# Designing a minibinder around a tryptophan on a carbohydrate-binding protein

A tryptophan on a strand marks this site on a carbohydrate-binding protein from a Bacillota bacterium. Around it lie a second tryptophan, several asparagines and a short helical stretch. The binder is a 90-residue, three-helix minibinder. All structures here are models, and every effect on binding comes from computation rather than experiment.

Target sequence: MHLDDRISMEPGSPHKGQQTRLEYRGLLMQSGADAVWMHYGFDGWKNVRDKKMERGPYGTFQCSAEILGSQEMNFCFKDSANNWDNNSGQNWVVRLS

Starting binder sequence: QNFRSLEEAERYLERLLRQRQREQQQANRERQRRLAAAEQALAQQGSTAAARRQLREANQPPATVKGLSVAEVRVLLRKVRAMLRRQRAQ

Backbone model:
């Protein structure tokens, strides 16, 4: 499921305990970052983790994450130099099932 | 911003990039200080509601300043440099 031009997520509305697969093709990829981490949390940035993303064959970044919350997943991205893509300050917020 | 040449645009974006990088580095240092303080609070108080709130707030990504972010300036600079390479190859 495409959330916007930068993010795909499958399943797009996961539930607690489920795995979701994320694909990132945003500003950090477009600016040539070699490595990207997803910075994510749940239910208002609780239980925050950083997950290093894998580079796919088309240059996009991908990872899987377990859903640890019940209401929403919060996330944004950073590279190895701590350049952030936080969706112009809004971050990404996905409702959970 | 209007520019008379691609070289002028490149110089402007390079200056802007340095400025935004300094601002972002300051924000990253402040975030790290807040994280350290939140971790200290958890160690001293245990997992109280106040300590957990402090940790959650410290784990927010850095705020975006108004205008172009470092990532946006880097993308624009990359595009301008590609245009310059094409121009110089002619």

At the start, binder helix 1 meets target Asn82, Asn83 and Trp84. Helix 2 and the following loop run past target His39, Trp45, Val48 and Trp84, while helix 3 lies against target Leu27, Gln30 and Ser31. Each design is made from the best one so far, the incumbent, and compared with it.

## The end of helix 2

The first design carries N59G. Binder Asn59 packs against target Val48 and hydrogen-bonds through its backbone to target His39. The model suggests that N59G leaves affinity far lower than before, and the starting design remains the incumbent. The variant cannot be placed reliably on the target. Glycine has no side chain to offer Val48, and its flexibility may loosen the backbone that meets His39.

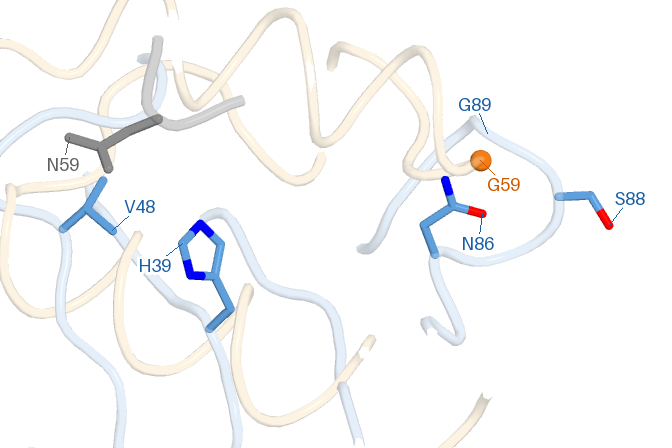
N59G laid onto the starting pose near target His39, Val48, Asn86, Ser88 and Gly89, with the old side chain in gray, the new in orange and target residues in blue. Each close-up shows one of several predicted models, with close polar atoms joined by dashes; some don't hold up in repeat predictions, and the text doesn't count them.

## Helix 3 and the outlying part of helix 1

The next design pairs Q40R with V75I. Binder Gln40, in helix 1, has no consistent target contact, while Val75, in helix 3, packs against target Gln30 and Ser31. If both mutations are introduced, binding is predicted to improve, and this design becomes the incumbent. Arg40 makes no lasting contact either, but Ile75 touches target Leu27 as well as Gln30 and Ser31. Elsewhere, binder Val70 settles against target Asn83, and binder Gln24 loses its hydrogen bond to that residue. Isoleucine's extra carbon may fill the space better, though this comparison cannot divide the credit between the mutations.

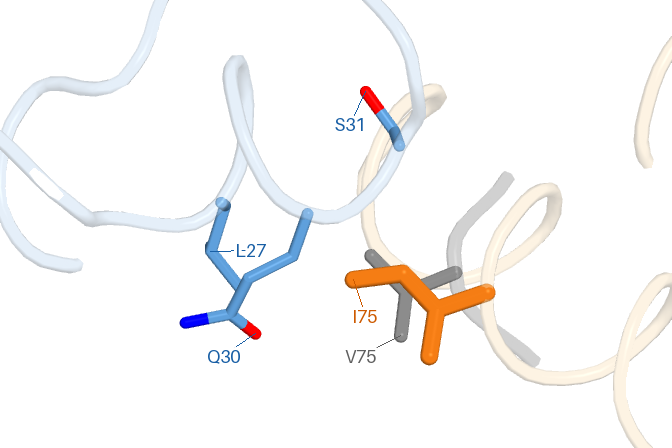
V75I with target Leu27, Gln30 and Ser31.

A43Q changes a helix 1 alanine that has no regular contact with the target. The mutation strengthens predicted binding and is carried forward. Gln43 also stays clear of the target. At a distance, binder Gln60 gains a hydrogen bond to target Trp45, while binder Pro62 loses its backbone hydrogen bond to target Asn86 and binder Thr64 its packing on target Ser88. These mixed shifts do not explain the gain.

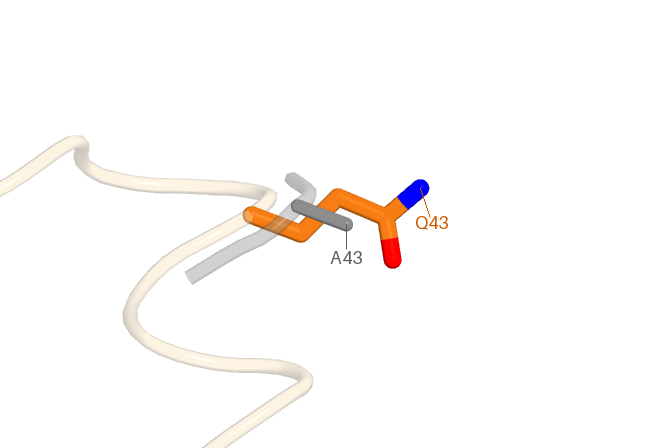
A43Q, with no target residue close enough to draw.

## The loop and the helices on either side

P62I replaces a binder loop proline that rests on target Trp84. As long as P62I is included, the binder is expected to fall far short of the incumbent, so Pro62 stays. Ile62 still packs on Trp84 and even makes a backbone hydrogen bond to target Asn86, but neighboring binder Pro61 loses its contact with Trp84. Consecutive prolines stiffen a chain, and their rings sit well against aromatic faces. Pro62 probably holds the loop in a shape that presents both rings to the tryptophan.

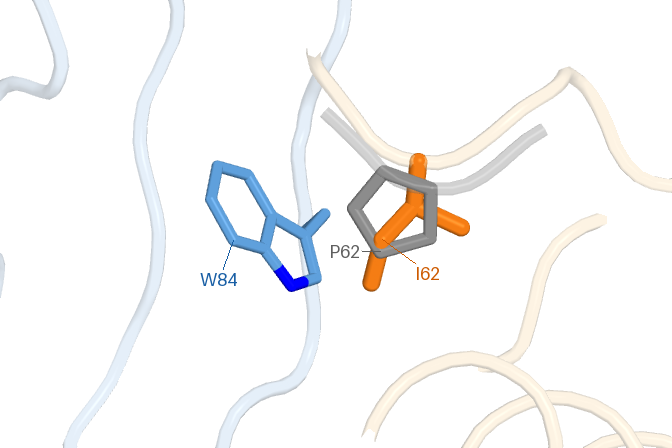
P62I with target Trp84.

I75V restores the original valine in helix 3, where the incumbent's Ile75 now packs on target Gln30 and Ser31. The model suggests that this leaves affinity lower than before, and isoleucine is retained. Val75 touches both residues and Leu27 too. Binder Gln24 gains hydrogen bonds to target Asn82 and Asn83, and binder Pro62 to target Asn86, while the bond from binder Gln60 to target Trp45 disappears. With Arg40 present on both sides, this comparison isolates a benefit from isoleucine. Since valine can reach the same neighbors, the advantage may lie in how snugly the larger side chain fits.

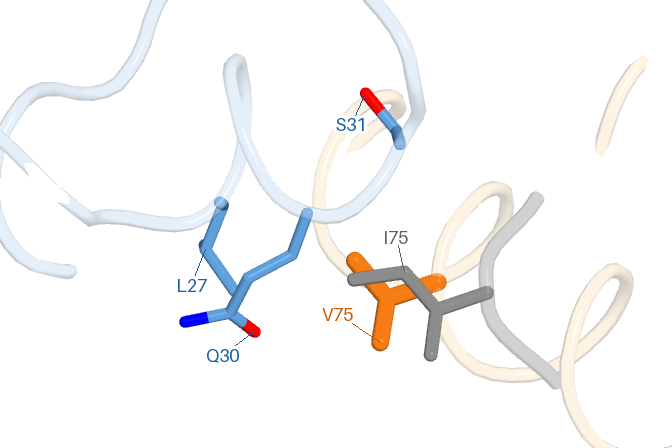
I75V with target Leu27, Gln30 and Ser31.

T64P alters a binder loop threonine that only grazes target Asn86, Ser88 and Gly89. If proline is introduced here, modelled binding weakens, and the incumbent stands. Pro64 packs on Gly89, and hydrogen bonds return between binder Gln24 and target Asn83 and between binder Pro62 and target Asn86. However, binder Val70 leaves Asn83. Proline has neither a hydroxyl nor a backbone NH to offer this polar patch, and its rigidity may shift the approach to helix 3.

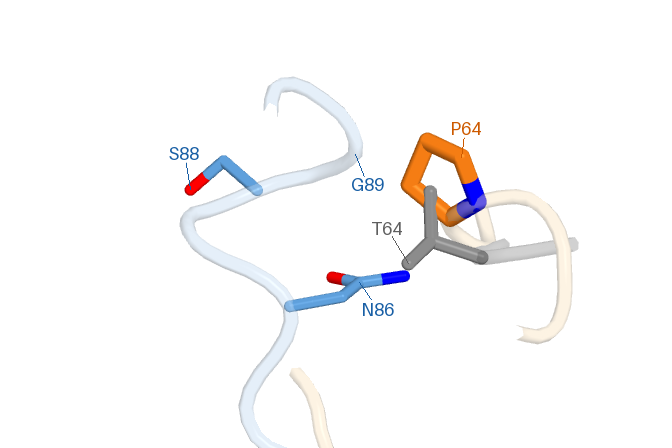
T64P with target Asn86, Ser88 and Gly89.

A51N changes an alanine in helix 2 with no steady partner on the target. It strengthens computed binding, giving a new incumbent. Asn51 finds no partner either, and the only contact change is the loss of the hydrogen bond between binder Gln60 and target Trp45. An effect on the binder's own shape is possible, but the contacts leave the result unexplained.

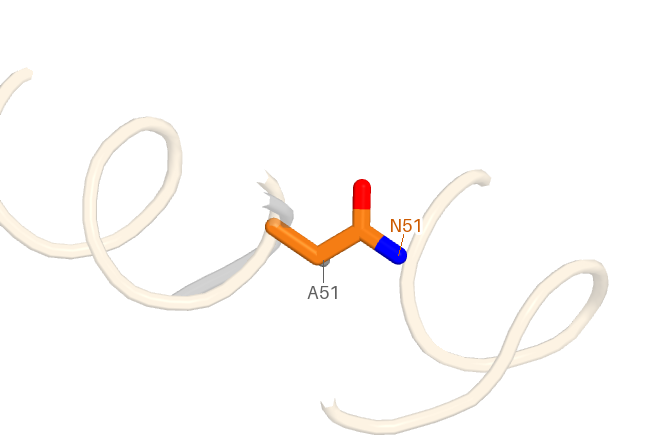
A51N, with no target residue near enough to show.

N59G now returns in this updated background, where binder Asn59 still packs on target Val48 and bonds through its backbone to target His39. With glycine included, the binder is predicted to underperform the incumbent by a wide margin, and the mutation is dropped. Again no dependable pose emerges. The same result in two backgrounds supports a need for a side chain or a firmer backbone at the end of helix 2.

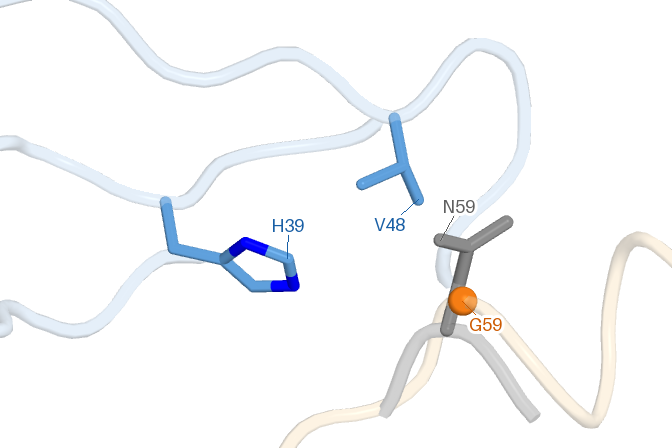
N59G with target His39 and Val48.

## Around target Asp79, Trp45 and Asn83

R74E reverses a charge on helix 3, where binder Arg74 packs on target Ser31 and forms a salt bridge with target Asp79. The model suggests that affinity ends up much lower, so Arg74 is kept. Glu74 merely brushes Ser31, and a regained hydrogen bond from binder Gln24 to target Asn83 does not compensate. The likely cause is electrostatic: the salt bridge is gone, and a negative side chain now sits near the aspartate.

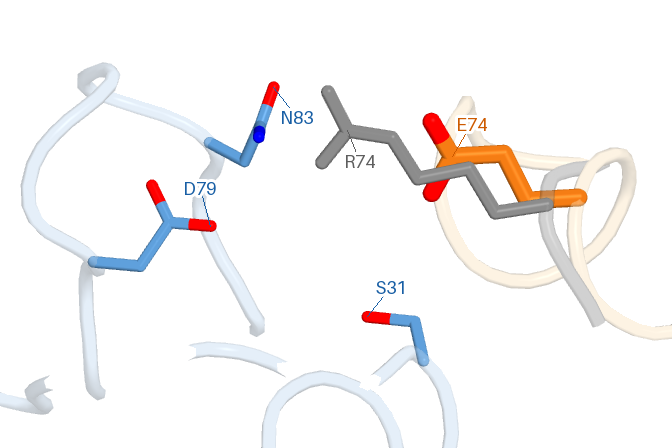
R74E with target Ser31, Asp79 and Asn83.

Q60R puts a charge on the binder loop, where Gln60 lies against target Trp45. If it is introduced, predicted binding stays about the same, and the incumbent is unchanged. Arg60 packs on Trp45 just as glutamine does. Arginine can pair favorably with an aromatic ring, but here simple contact seems to be sufficient.

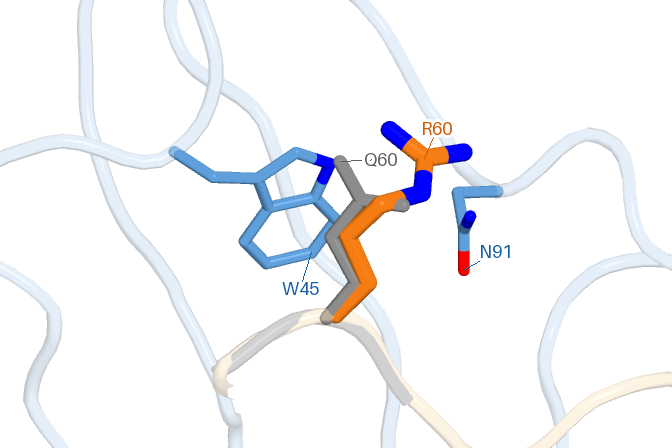
Q60R with target Trp45 and Asn91.

V70R replaces the helix 3 valine that packs on target Asn83. The mutation sharply weakens predicted binding and is discarded. The model finds no convincing placement for this binder, so Arg70's contacts are unknown. A long, charged side chain plausibly cannot fit where the compact valine sits.

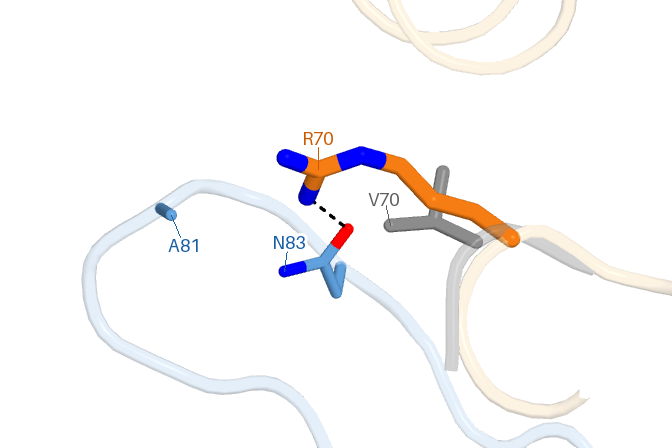
V70R with target Ala81 and Asn83.

Q60V puts a small, branched residue in place of the binder glutamine on target Trp45. With valine included, the binder is expected to track the incumbent closely, and Gln60 remains. Val60 keeps the Trp45 contact, although binder Pro61 loses its packing on target Asn86. Polar, charged and nonpolar side chains all perform similarly here, which suggests that Trp45 asks for cover more than for a particular chemistry.

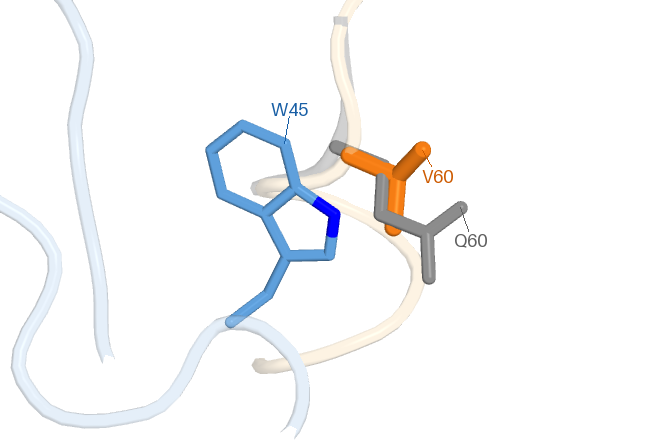
Q60V with target Trp45.

## Helix 1 against target Asn82 and Trp84

N28F replaces binder Asn28, which hydrogen-bonds to the backbone of target Asn82 and to target Trp84. The model suggests that this leaves affinity lower than before, so it is not adopted. Phe28 packs on Asn82 but makes neither bond. Binder Gln24 picks up contacts with target Ala81, Asn82 and Asn83, while binder Pro61 leaves target Asn86 and binder Arg74 loses both Ser31 and its salt bridge to Asp79. The ring probably costs the polar pairing and also nudges the binder out of position.

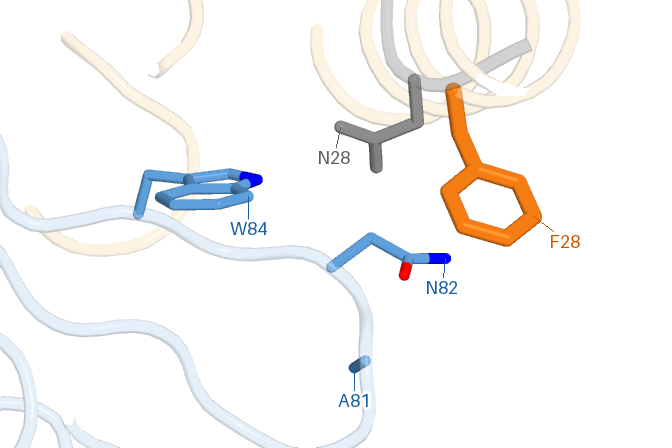
N28F with target Ala81, Asn82 and Trp84.

R31F lies one helical turn along, where binder Arg31 packs on target Trp84 and hydrogen-bonds to target His39. If phenylalanine is introduced, binding is predicted to improve, and this design takes over as the incumbent. Phe31 keeps the Trp84 packing and gives up the His39 bond. A rigid aromatic ring probably complements the tryptophan better than a flexible, charged chain, enough to outweigh the lost bond.

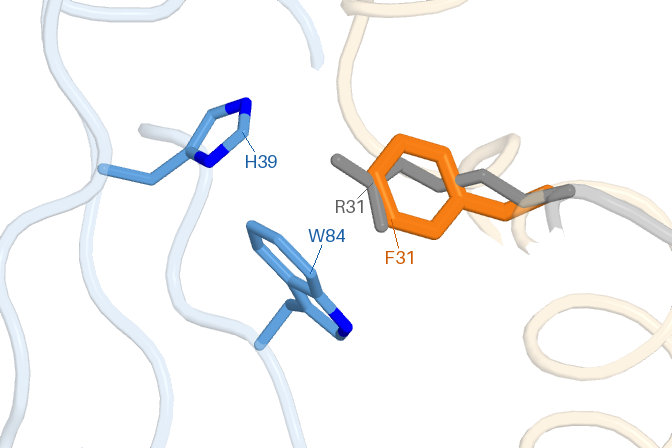
R31F with target His39 and Trp84.

N28T tests a smaller polar residue in place of binder Asn28, still bonded to the target's Asn82 backbone and Trp84. It greatly weakens modelled binding, and asparagine stays. Thr28 packs on Asn82 without either hydrogen bond. Binder Thr64 also loses its bond to the backbone of target Gly89, while binder Gln24 gains one to target Asn83. Since large and small replacements both forfeit Asn28's bonds, the reach and geometry of its amide, which can both donate and accept, appear to be what matters.

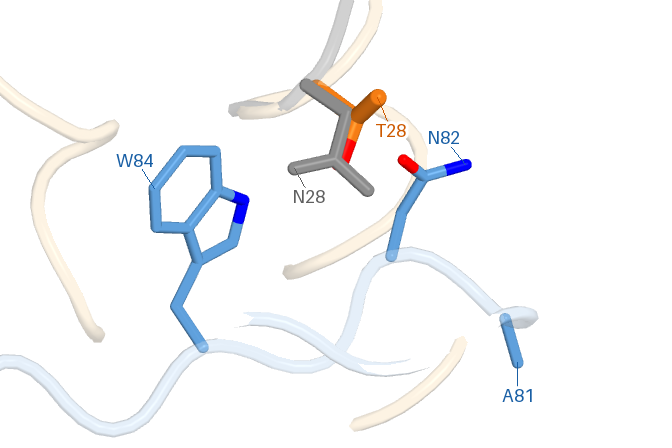
N28T with target Ala81, Asn82 and Trp84.

## The target's helical edge

R78Q removes a charge from helix 3, where binder Arg78 hydrogen-bonds to the backbone of target Gln30 and Ser31. As long as it is included, predicted binding stays close to the incumbent's, and Arg78 is retained. Gln78 keeps the Ser31 bond but not the Gln30 bond, and binder Pro61 loses contact with target Asn86. A neutral donor seems adequate at this edge.

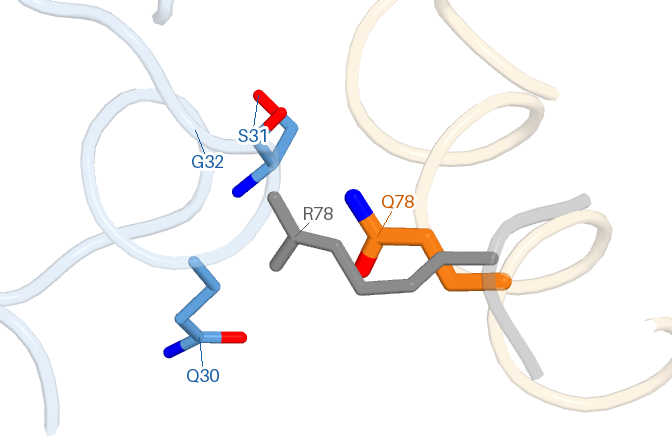
R78Q with target Gln30, Ser31 and Gly32.

## What the target asks of a binder

The best design carries R31F, Q40R, A43Q, A51N and V75I. It is predicted to bind far better than the starting design, and its interface is modelled with confidence.

Final binder sequence: QNFRSLEEAERYLERLLRQRQREQQQANREFQRRLAAAERALQQQGSTAANRRQLREANQPPATVKGLSVAEVRILLRKVRAMLRRQRAQ

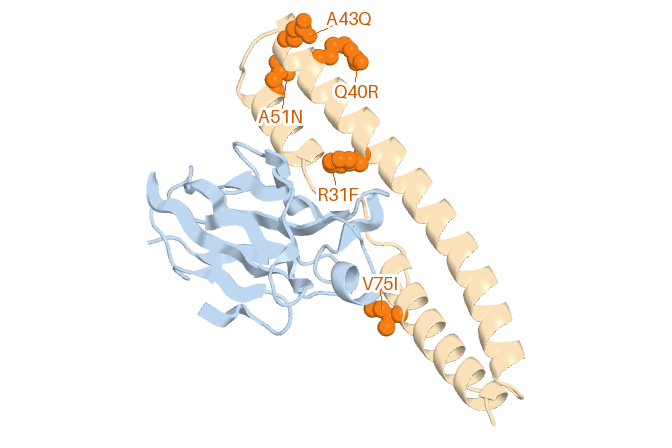
The final complex, with the target in pale blue, the binder in pale orange and side chains that differ from the start as orange spheres.

The predictions favor surrounding target Trp84 with rings: binder Phe31 from helix 1, and Pro61 and Pro62 from the loop. Pro61 also touches target Trp45, Cys76, Asn86 and Asn91, though it is never varied. Beside these rings, the models prefer the amide of binder Asn28, bonded to the target's Asn82 backbone and Trp84. Binder Asn59 holds the end of helix 2 against target His39 and Val48, and binder Thr64 supplies hydrogen bonds to target Asn86 and Gly89.

On helix 3, the predictions favor compact Val70 against target Asn83, positive Arg74 opposite target Asp79, and Ile75 over valine on the target's Leu27, Gln30 and Ser31 surface. Binder positions 60 and 78 tolerate the alternatives tried. Gln43 and Asn51 help for reasons the contacts do not reveal, and Arg40's own contribution is unresolved.

The computed results argue against glycine at binder position 59, isoleucine at 62, proline at 64, arginine at 70, a negative charge at 74, and trading the amide at 28 for packing alone.